# Designing a minibinder against a DUF1707 domain-containing protein

The target is a DUF1707 domain-containing protein from Actinomycetes.

Target sequence: MTDRRSQDELRASHADRDIVVERLREAAGEGRLDLDELEERLERALSARTYGELAALTADLPGPGAPTPAATPAPLAPRPAARPVPAELTIKGGVGGAERTGHWRAPARIIARGGMGGVKLDFTLAELSALETEVEIQGGMGGVTLVVPAGWAIDAQDFEGDLGGFKNKTQHVVPDERTPGLRLTGNGGIGGAVVRHPNLWERRRLKENPS

Starting binder sequence: DLLDFIDKANLTPEQRKQFKKLAKKYQKAYDFYKKKGNKEAARIPKEYMYMLAIMVDVVAKWNQ

Backbone model:
Amino acid sequence: MTDRRSQDELRASHADRDIVVERLREAAGEGRLDLDELEERLERALSARTYGELAALTADLPGPGAPTPAATPAPLAPRPAARPVPAELTIKGGVGGAERTGHWRAPARIIARGGMGGVKLDFTLAELSALETEVEIQGGMGGVTLVVPAGWAIDAQDFEGDLGGFKNKTQHVVPDERTPGLRLTGNGGIGGAVVRHPNLWERRRLKENPS
Amino acid sequence: DLLDFIDKANLTPEQRKQFKKLAKKYQKAYDFYKKKGNKEAARIPKEYMYMLAIMVDVVAKWNQ
């Protein structure tokens, strides 16, 4: 009677979410999901509103107790070995948190997912790939902290603070063609997002490693 | 009780320390919004505590 597209748009109940959560727990216990994947899918399951959104979370998982497919991932897709891959960094806080501090290469586009543990990106000694770095933020519970040098321009007009909010504690800069900066998109979740200059301890580390 | 569950689970000392840190953070957020009477906002840290319990269970099974 009802086609599959109509069913995908139906709103899910709490019981429907619980079924998916249990399947995700079982899949992780069977080694089909690592901890970061489990965290991500659990967040999506708890925020899902429709059957379609829930179905997507387990669509690539076989049923409980199904035979394990070949465990070794094979490099089957042809790759253009000589072609450069666009620079993009995805950093996930997961459970324990994640950070980039000190000397690191910052690509032009970064996706920061706070997860439970949060993300910190410290640009004071970073090697920039572009004058403007785009940072897409999903604050989650842990939030995202961005540390920038003085003189950087911060563009957050497309950023949604949500419950955690957004705090720009940096000095205002009128940018020119040489001004480095961040363009922030995404949302703050519960953990929020903060952009600030280095604190006292971070500044002492910079003086010990001036570069 | 989430902290008690973490204490009893088959976790390494480092895993237990990290999970307890997060559990305390989420409990504090829950208590804050619950005290203010904001049940909608309190629901989110409560859901994260539930997610944390699931992750503890999975990690404990991996440690077997």
């Amino acid at each position: 009677m009802t086609d599959r597209r109509s069913q995908d748009e139906l709103r899910a109940s709490h019981a429907d979410r619980d079924i998916v959560v249990e399947r995700l727990r079982e899949a992780a216990g069977e080694g089909r999901l690592d901890l970061d994947e489990l965290e991500e899918r659990l967040e999506r399951a708890l925020s899902a509103r429709t059957y379609g959104e829930l179905a997507a979370l387990t669509a690539d998982l076989p049923g409980p107790g199904a035979p394990t497919p070949a465990a070794t991932p094979a490099p089957l897709a042809p790759r253009p070995a000589a072609r450069p891959v666009p620079a993009e960094l995805t950093i996930k806080g997961g459970v324990g948190g994640a950070e980039r501090t000190g000397h690191w290469r910052a690509p032009a586009r970064i996706i920061a997912r706070g997860g439970m543990g949060g993300v910190k990106l410290d640009f004071t000694l970073a090697e920039l790939s572009a004058l403007e770095t785009e940072v897409e933020i999903q604050g989650g519970m842990g939030g995202v902290t961005l540390v920038v040098p003085a003189g950087w321009a911060i563009d957050a007009q497309d950023f949604e603070g949500d419950l955690g909010g957004f705090k720009n504690k940096t000095q205002h800069v009128v940018p020119d063609e040489r001004t480095p900066g961040l363009r922030l998109t995404g949302n703050g979740g519960i953990g929020g997002a903060v952009v600030r200059h280095p604190n006292l301890w971070e500044r002492r580390r910079l003086k010990e490693n001036p570069s | 009780d989430l902290l008690d569950f973490i204490d009893k689970a088959n976790l390494t000392p480092e895993q237990r320390k990290q999970f307890k840190k997060l559990a305390k953070k989420y409990q504090k957020a829950y208590d804050f919004y619950k005290k203010k009477g904001n049940k909608e906002a309190a629901r989110i840290p409560k859901e994260y505590m539930y997610m944390l319990a699931i992750m503890v269970d999975v990690v404990a099974k991996w440690n077997q």

All structures and changes in binding described here come from computation, not from experiment.

## Around target Gly96, Leu42 and Met141

What does Gln18Leu do in the binder's helix 2? It brings a predicted gain, and this candidate becomes the parent sequence. Glutamine only grazes target Gly96, whereas leucine rests against it. Glycine leaves its backbone exposed, and a nonpolar side chain may cover that surface better.

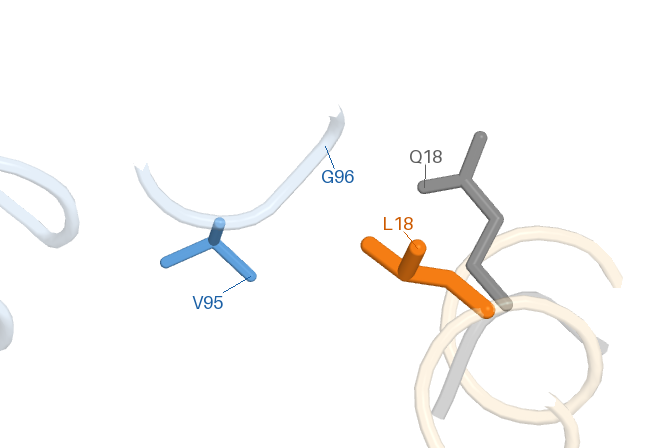
Gln18Leu beside target Val95 and Gly96, with the old side chain gray, the new one orange and target residues blue. In every panel, a dashed line is a polar contact in that particular model; a bond that most other predictions lack is treated as absent in the text.

How does Met51Tyr fare in helix 3? Predicted binding is weaker, so methionine stays. It lies against target Glu39, Leu42, Glu43 and Leu46, while tyrosine keeps the leucines but trades the glutamates for Val21. Binder Tyr48 gains contact with target Leu46, but binder Tyr50 and Ile54 lose Leu46 and Leu42, respectively. The rigid ring probably fits less well than a flexible chain.

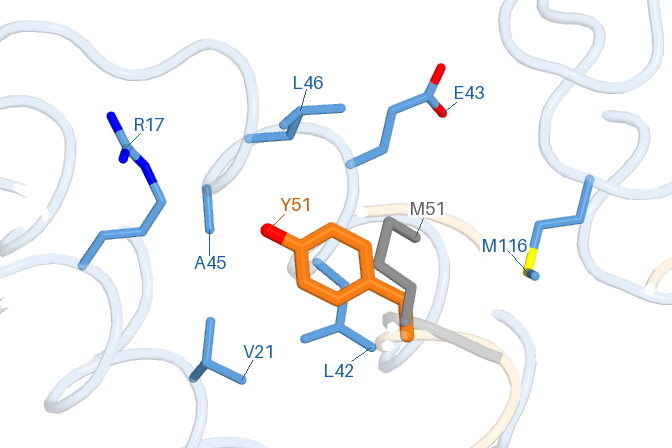
Met51Tyr among target residues including Val21, Leu42, Glu43 and Leu46.

What follows from Pro45Val, also in helix 3? Predicted binding is essentially unchanged, and proline is kept. Valine turns a marginal contact with target Met141 into fuller contact with Met141 and Ile190. Binder Tyr48 reaches target Gly140 while binder Leu22 leaves Met116, so the changes may cancel.

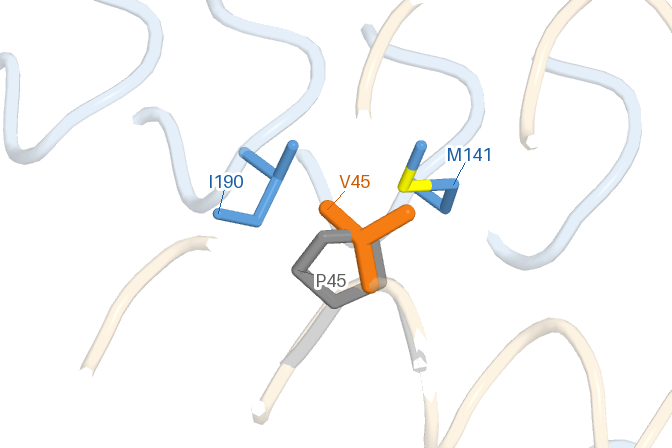
Pro45Val with target Met141 and Ile190.

What happens with Lys25Phe in helix 2? The candidate is a poorer predicted binder and is set aside. Lysine skims target Met116, Met141 and Gly142, and phenylalanine settles against Met141. That closer contact does not explain the loss, though a partly exposed site may prefer a polar side chain.

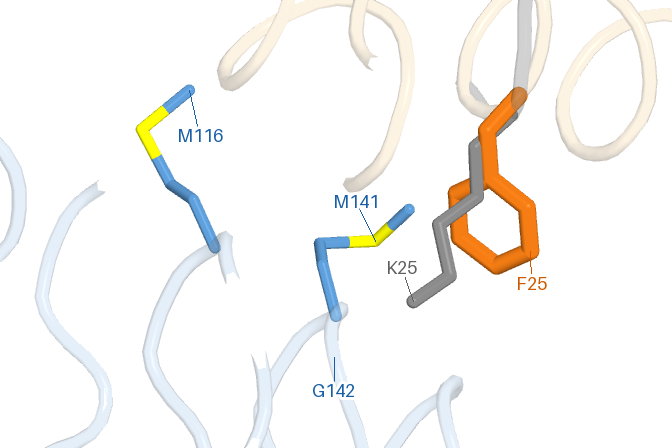
Lys25Phe near target Met116, Met141 and Gly142.

## Around target Asp18, Leu46 and Met116

What comes of making Glu47Arg and Tyr50Arg together in helix 3? Predicted binding is stronger, and both replacements enter the parent sequence. Arg47 lies along target Leu46, which glutamate hardly reached. Arg50 exchanges tyrosine's contacts with target Val21 and Leu46 for a salt bridge to Asp18, and binder Lys25 gains a hydrogen bond to the target's Met141 backbone. Positive charge plausibly suits this acidic region, but neither replacement can take the credit alone.

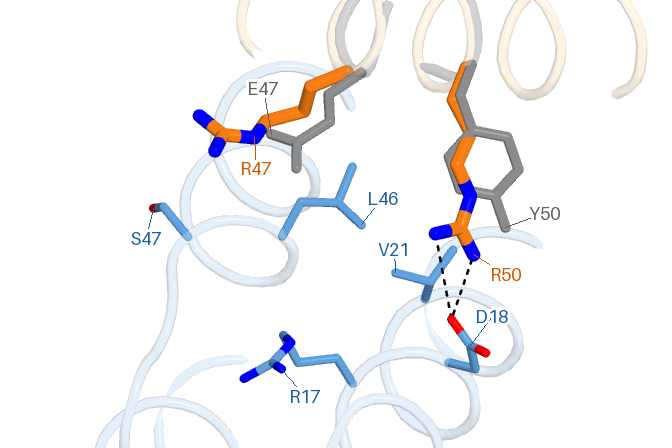
Glu47Arg and Tyr50Arg with target Arg17, Asp18, Val21, Leu46 and Ser47.

How does helix 2 respond to Leu22Glu? The result is a predicted loss, and leucine remains. Both side chains touch target Met116, and binder Leu18 now meets target Val95. The likely cost is placing a charged group, which prefers water, against a nonpolar methionine.

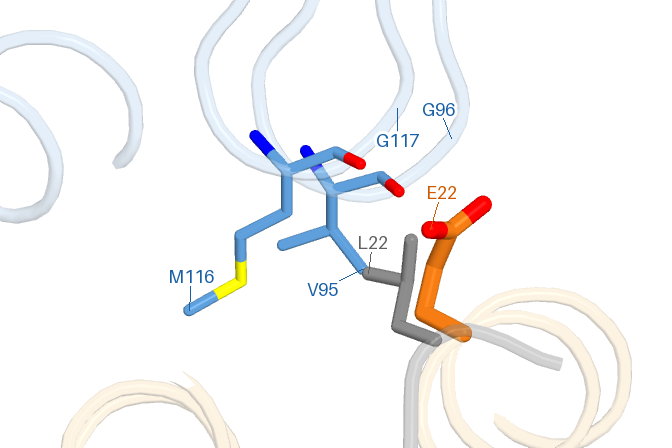
Leu22Glu near target Val95, Gly96, Met116 and Gly117.

What is the effect of Arg47Val in helix 3? It weakens predicted binding, so the parent sequence keeps arginine. Either residue contacts target Leu46, leaving the difference unexplained by contacts. Arginine's length or charge may matter.

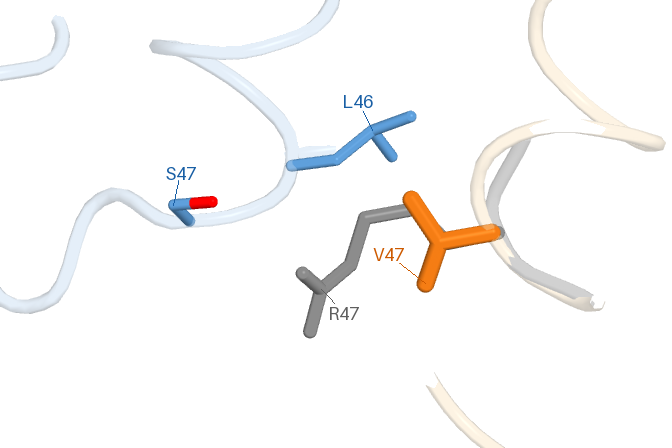
Arg47Val beside target Leu46 and Ser47.

And Tyr48Ser, one position along? This candidate is a poorer predicted binder and is dropped. Tyrosine spans target Glu43, Met116 and Met141, whereas serine scarcely reaches the methionines. Binder Leu22 also loses target Met116. The large ring seems to fill space that serine leaves empty.

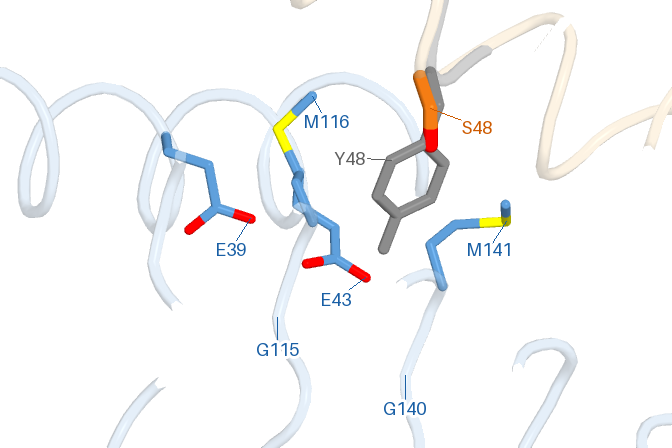
Tyr48Ser among target residues including Glu43, Met116 and Met141.

## Helix 2 facing target Met141 and Ile190

Does Ala29Lys alter the picture? Predicted binding stays about level, and alanine is retained. Lysine extends onto target Met141 and Ile190, which alanine only brushes. Added contact alone evidently need not bring a predicted gain.

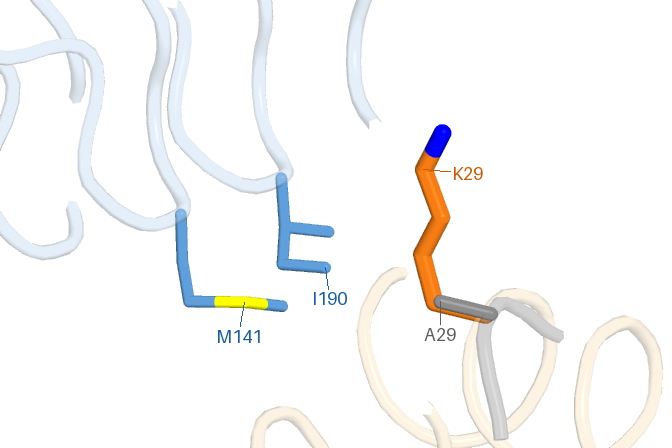
Ala29Lys with target Met141 and Ile190.

What about Tyr26Glu combined with Tyr33Asn? Together they give a predicted loss, and neither is carried forward. Glu26 keeps target Met141 but loses tyrosine's contact with Met116 and the hydrogen bond to its backbone. Tyr33 rests on target Leu163 and Ile190, while asparagine merely grazes Leu163. Binder Leu18 gains target Val95. Either the new charge or the reduced nonpolar contact could be responsible.

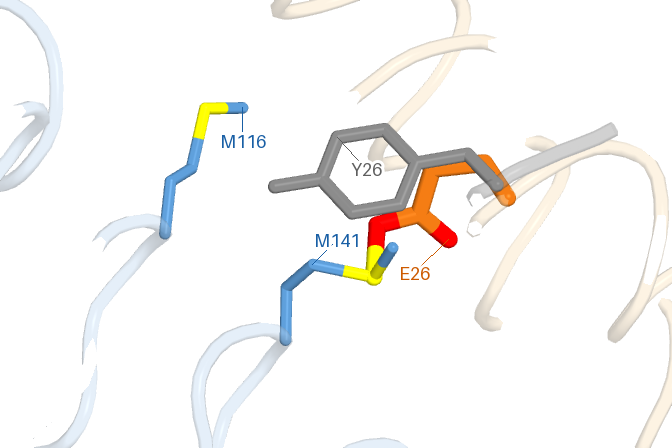
Tyr26Glu beside target Met116 and Met141.

## Around target Arg25, Leu35 and Met141

What does Asp57Ser change in helix 3? The candidate is a comparable predicted binder, and the parent sequence stands. Aspartate forms a salt bridge with target Arg25, which serine hardly touches. That bridge may be worth little, or a new contact between binder Leu22 and target Val95 may compensate.

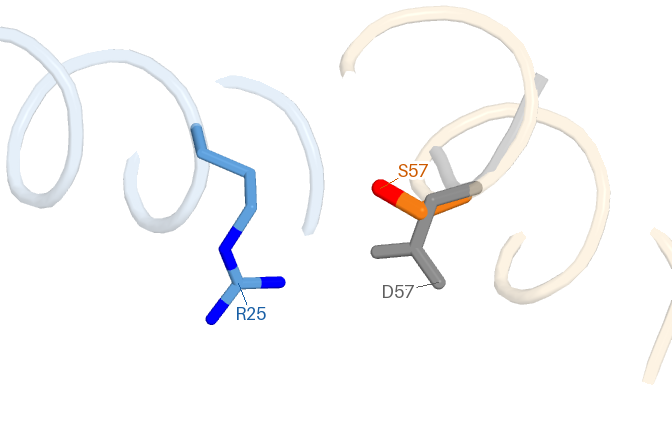
Asp57Ser next to target Arg25.

How does nearby Val59Lys turn out? Predicted binding is weaker, so valine stays. Both residues meet target Leu35, but binder Val58 loses target Arg25, while binder Arg47 picks up target Ser47. A long, charged side chain is probably a poorer partner for leucine than a compact, nonpolar one.

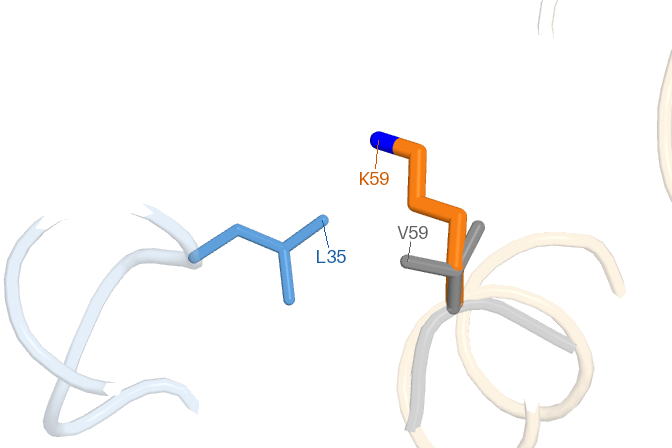
Val59Lys next to target Leu35.

Back in helix 2, what does Tyr26Val do? It makes a better predicted binder and joins the parent sequence. Valine keeps target Met141 while giving up Met116 and the backbone hydrogen bond, so that bond appears dispensable. Glutamate kept the same contact in the paired candidate, hinting that nonpolar character matters, although Tyr33Asn clouds the comparison.

Shifts elsewhere may contribute. Binder Leu18 gains target Val95 as binder Met55 loses it, and binder Tyr48 takes over target Ile190 from binder Tyr33. Binder Lys25 now leans on target Met141 instead of hydrogen bonding to it.

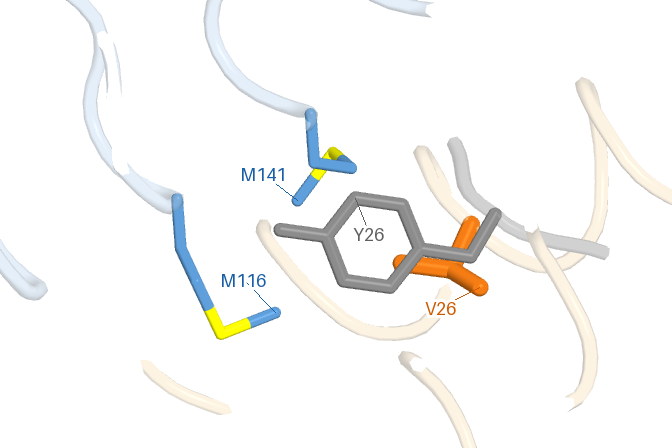
Tyr26Val beside target Met116 and Met141.

What results from Trp62Phe, near the end of helix 3? The predicted loss is large, and tryptophan is kept. It contacts target Ala28, Asp34 and Leu35 and hydrogen bonds to the Ala28 backbone. Phenylalanine, smaller and lacking the ring NH, holds only Leu35, which probably explains much of the loss. Farther away, new contacts form with target His14, Met116 and Met141, but binder Lys25 leaves Met141, and binder Tyr33 and Ala41 lose a hydrogen bond and a contact, respectively, with target Leu163.

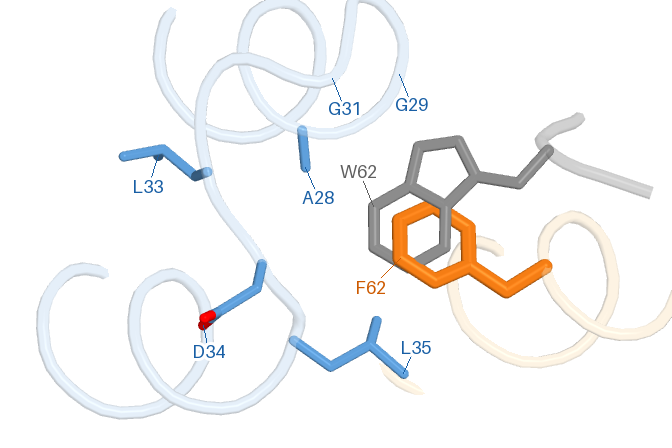
Trp62Phe among target residues including Ala28, Asp34 and Leu35.

Where does Ile54Trp, in the same helix, lead? Predicted binding is much weaker, and isoleucine remains. It sits against target Arg25 and Leu42, whereas tryptophan keeps Arg25 but swaps Leu42 for Val21. Binder Tyr48 loses target Met116, and binder Leu22 replaces Lys25 against target Met141. The bulky ring may be too large for this site and disturb how the helix sits.

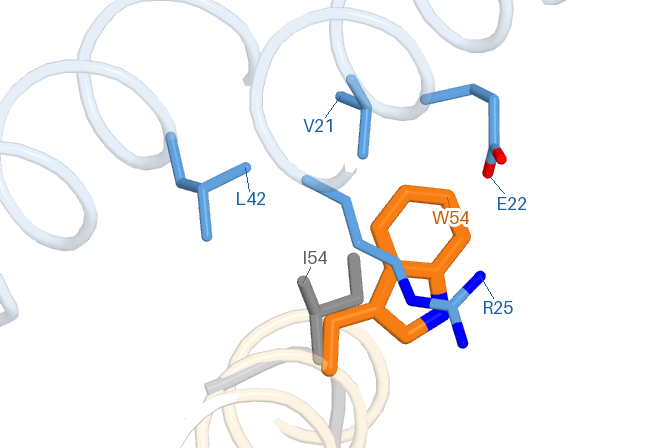
Ile54Trp with target Val21, Glu22, Arg25 and Leu42.

## The whole interface

The best design carries Gln18Leu, Tyr26Val, Glu47Arg and Tyr50Arg. It is a far better predicted binder than the starting sequence, and its interface is modelled with confidence.

Final binder sequence: DLLDFIDKANLTPEQRKLFKKLAKKVQKAYDFYKKKGNKEAARIPKRYMRMLAIMVDVVAKWNQ

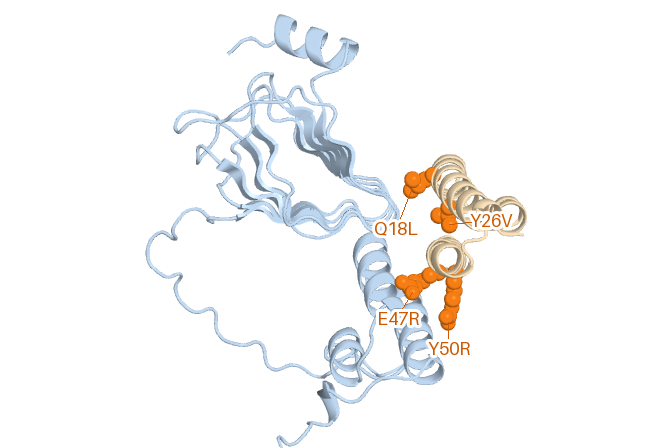
The final complex, with the target pale blue, the binder pale orange and the side chains of Gln18Leu, Tyr26Val, Glu47Arg and Tyr50Arg as orange spheres.

The predictions favor a largely nonpolar face on binder helix 3, with side chains matched to their sites: aromatic Tyr48 across target Met116 and Met141, flexible Met51 and compact Ile54 at target Leu42, nonpolar Val59 at target Leu35, and Trp62 bonded to the target's Ala28 backbone. Arginines at binder positions 47 and 50 are favored as a pair near target Leu46 and Asp18. On helix 2, aliphatic Leu18, Leu22 and Val26 suit target Val95, Met116 and Met141, respectively.

The same predictions argue against charged residues at binder positions 22 and 59, aromatic rings at 25, 51 and especially 54, and smaller side chains at 47, 48 and especially 62.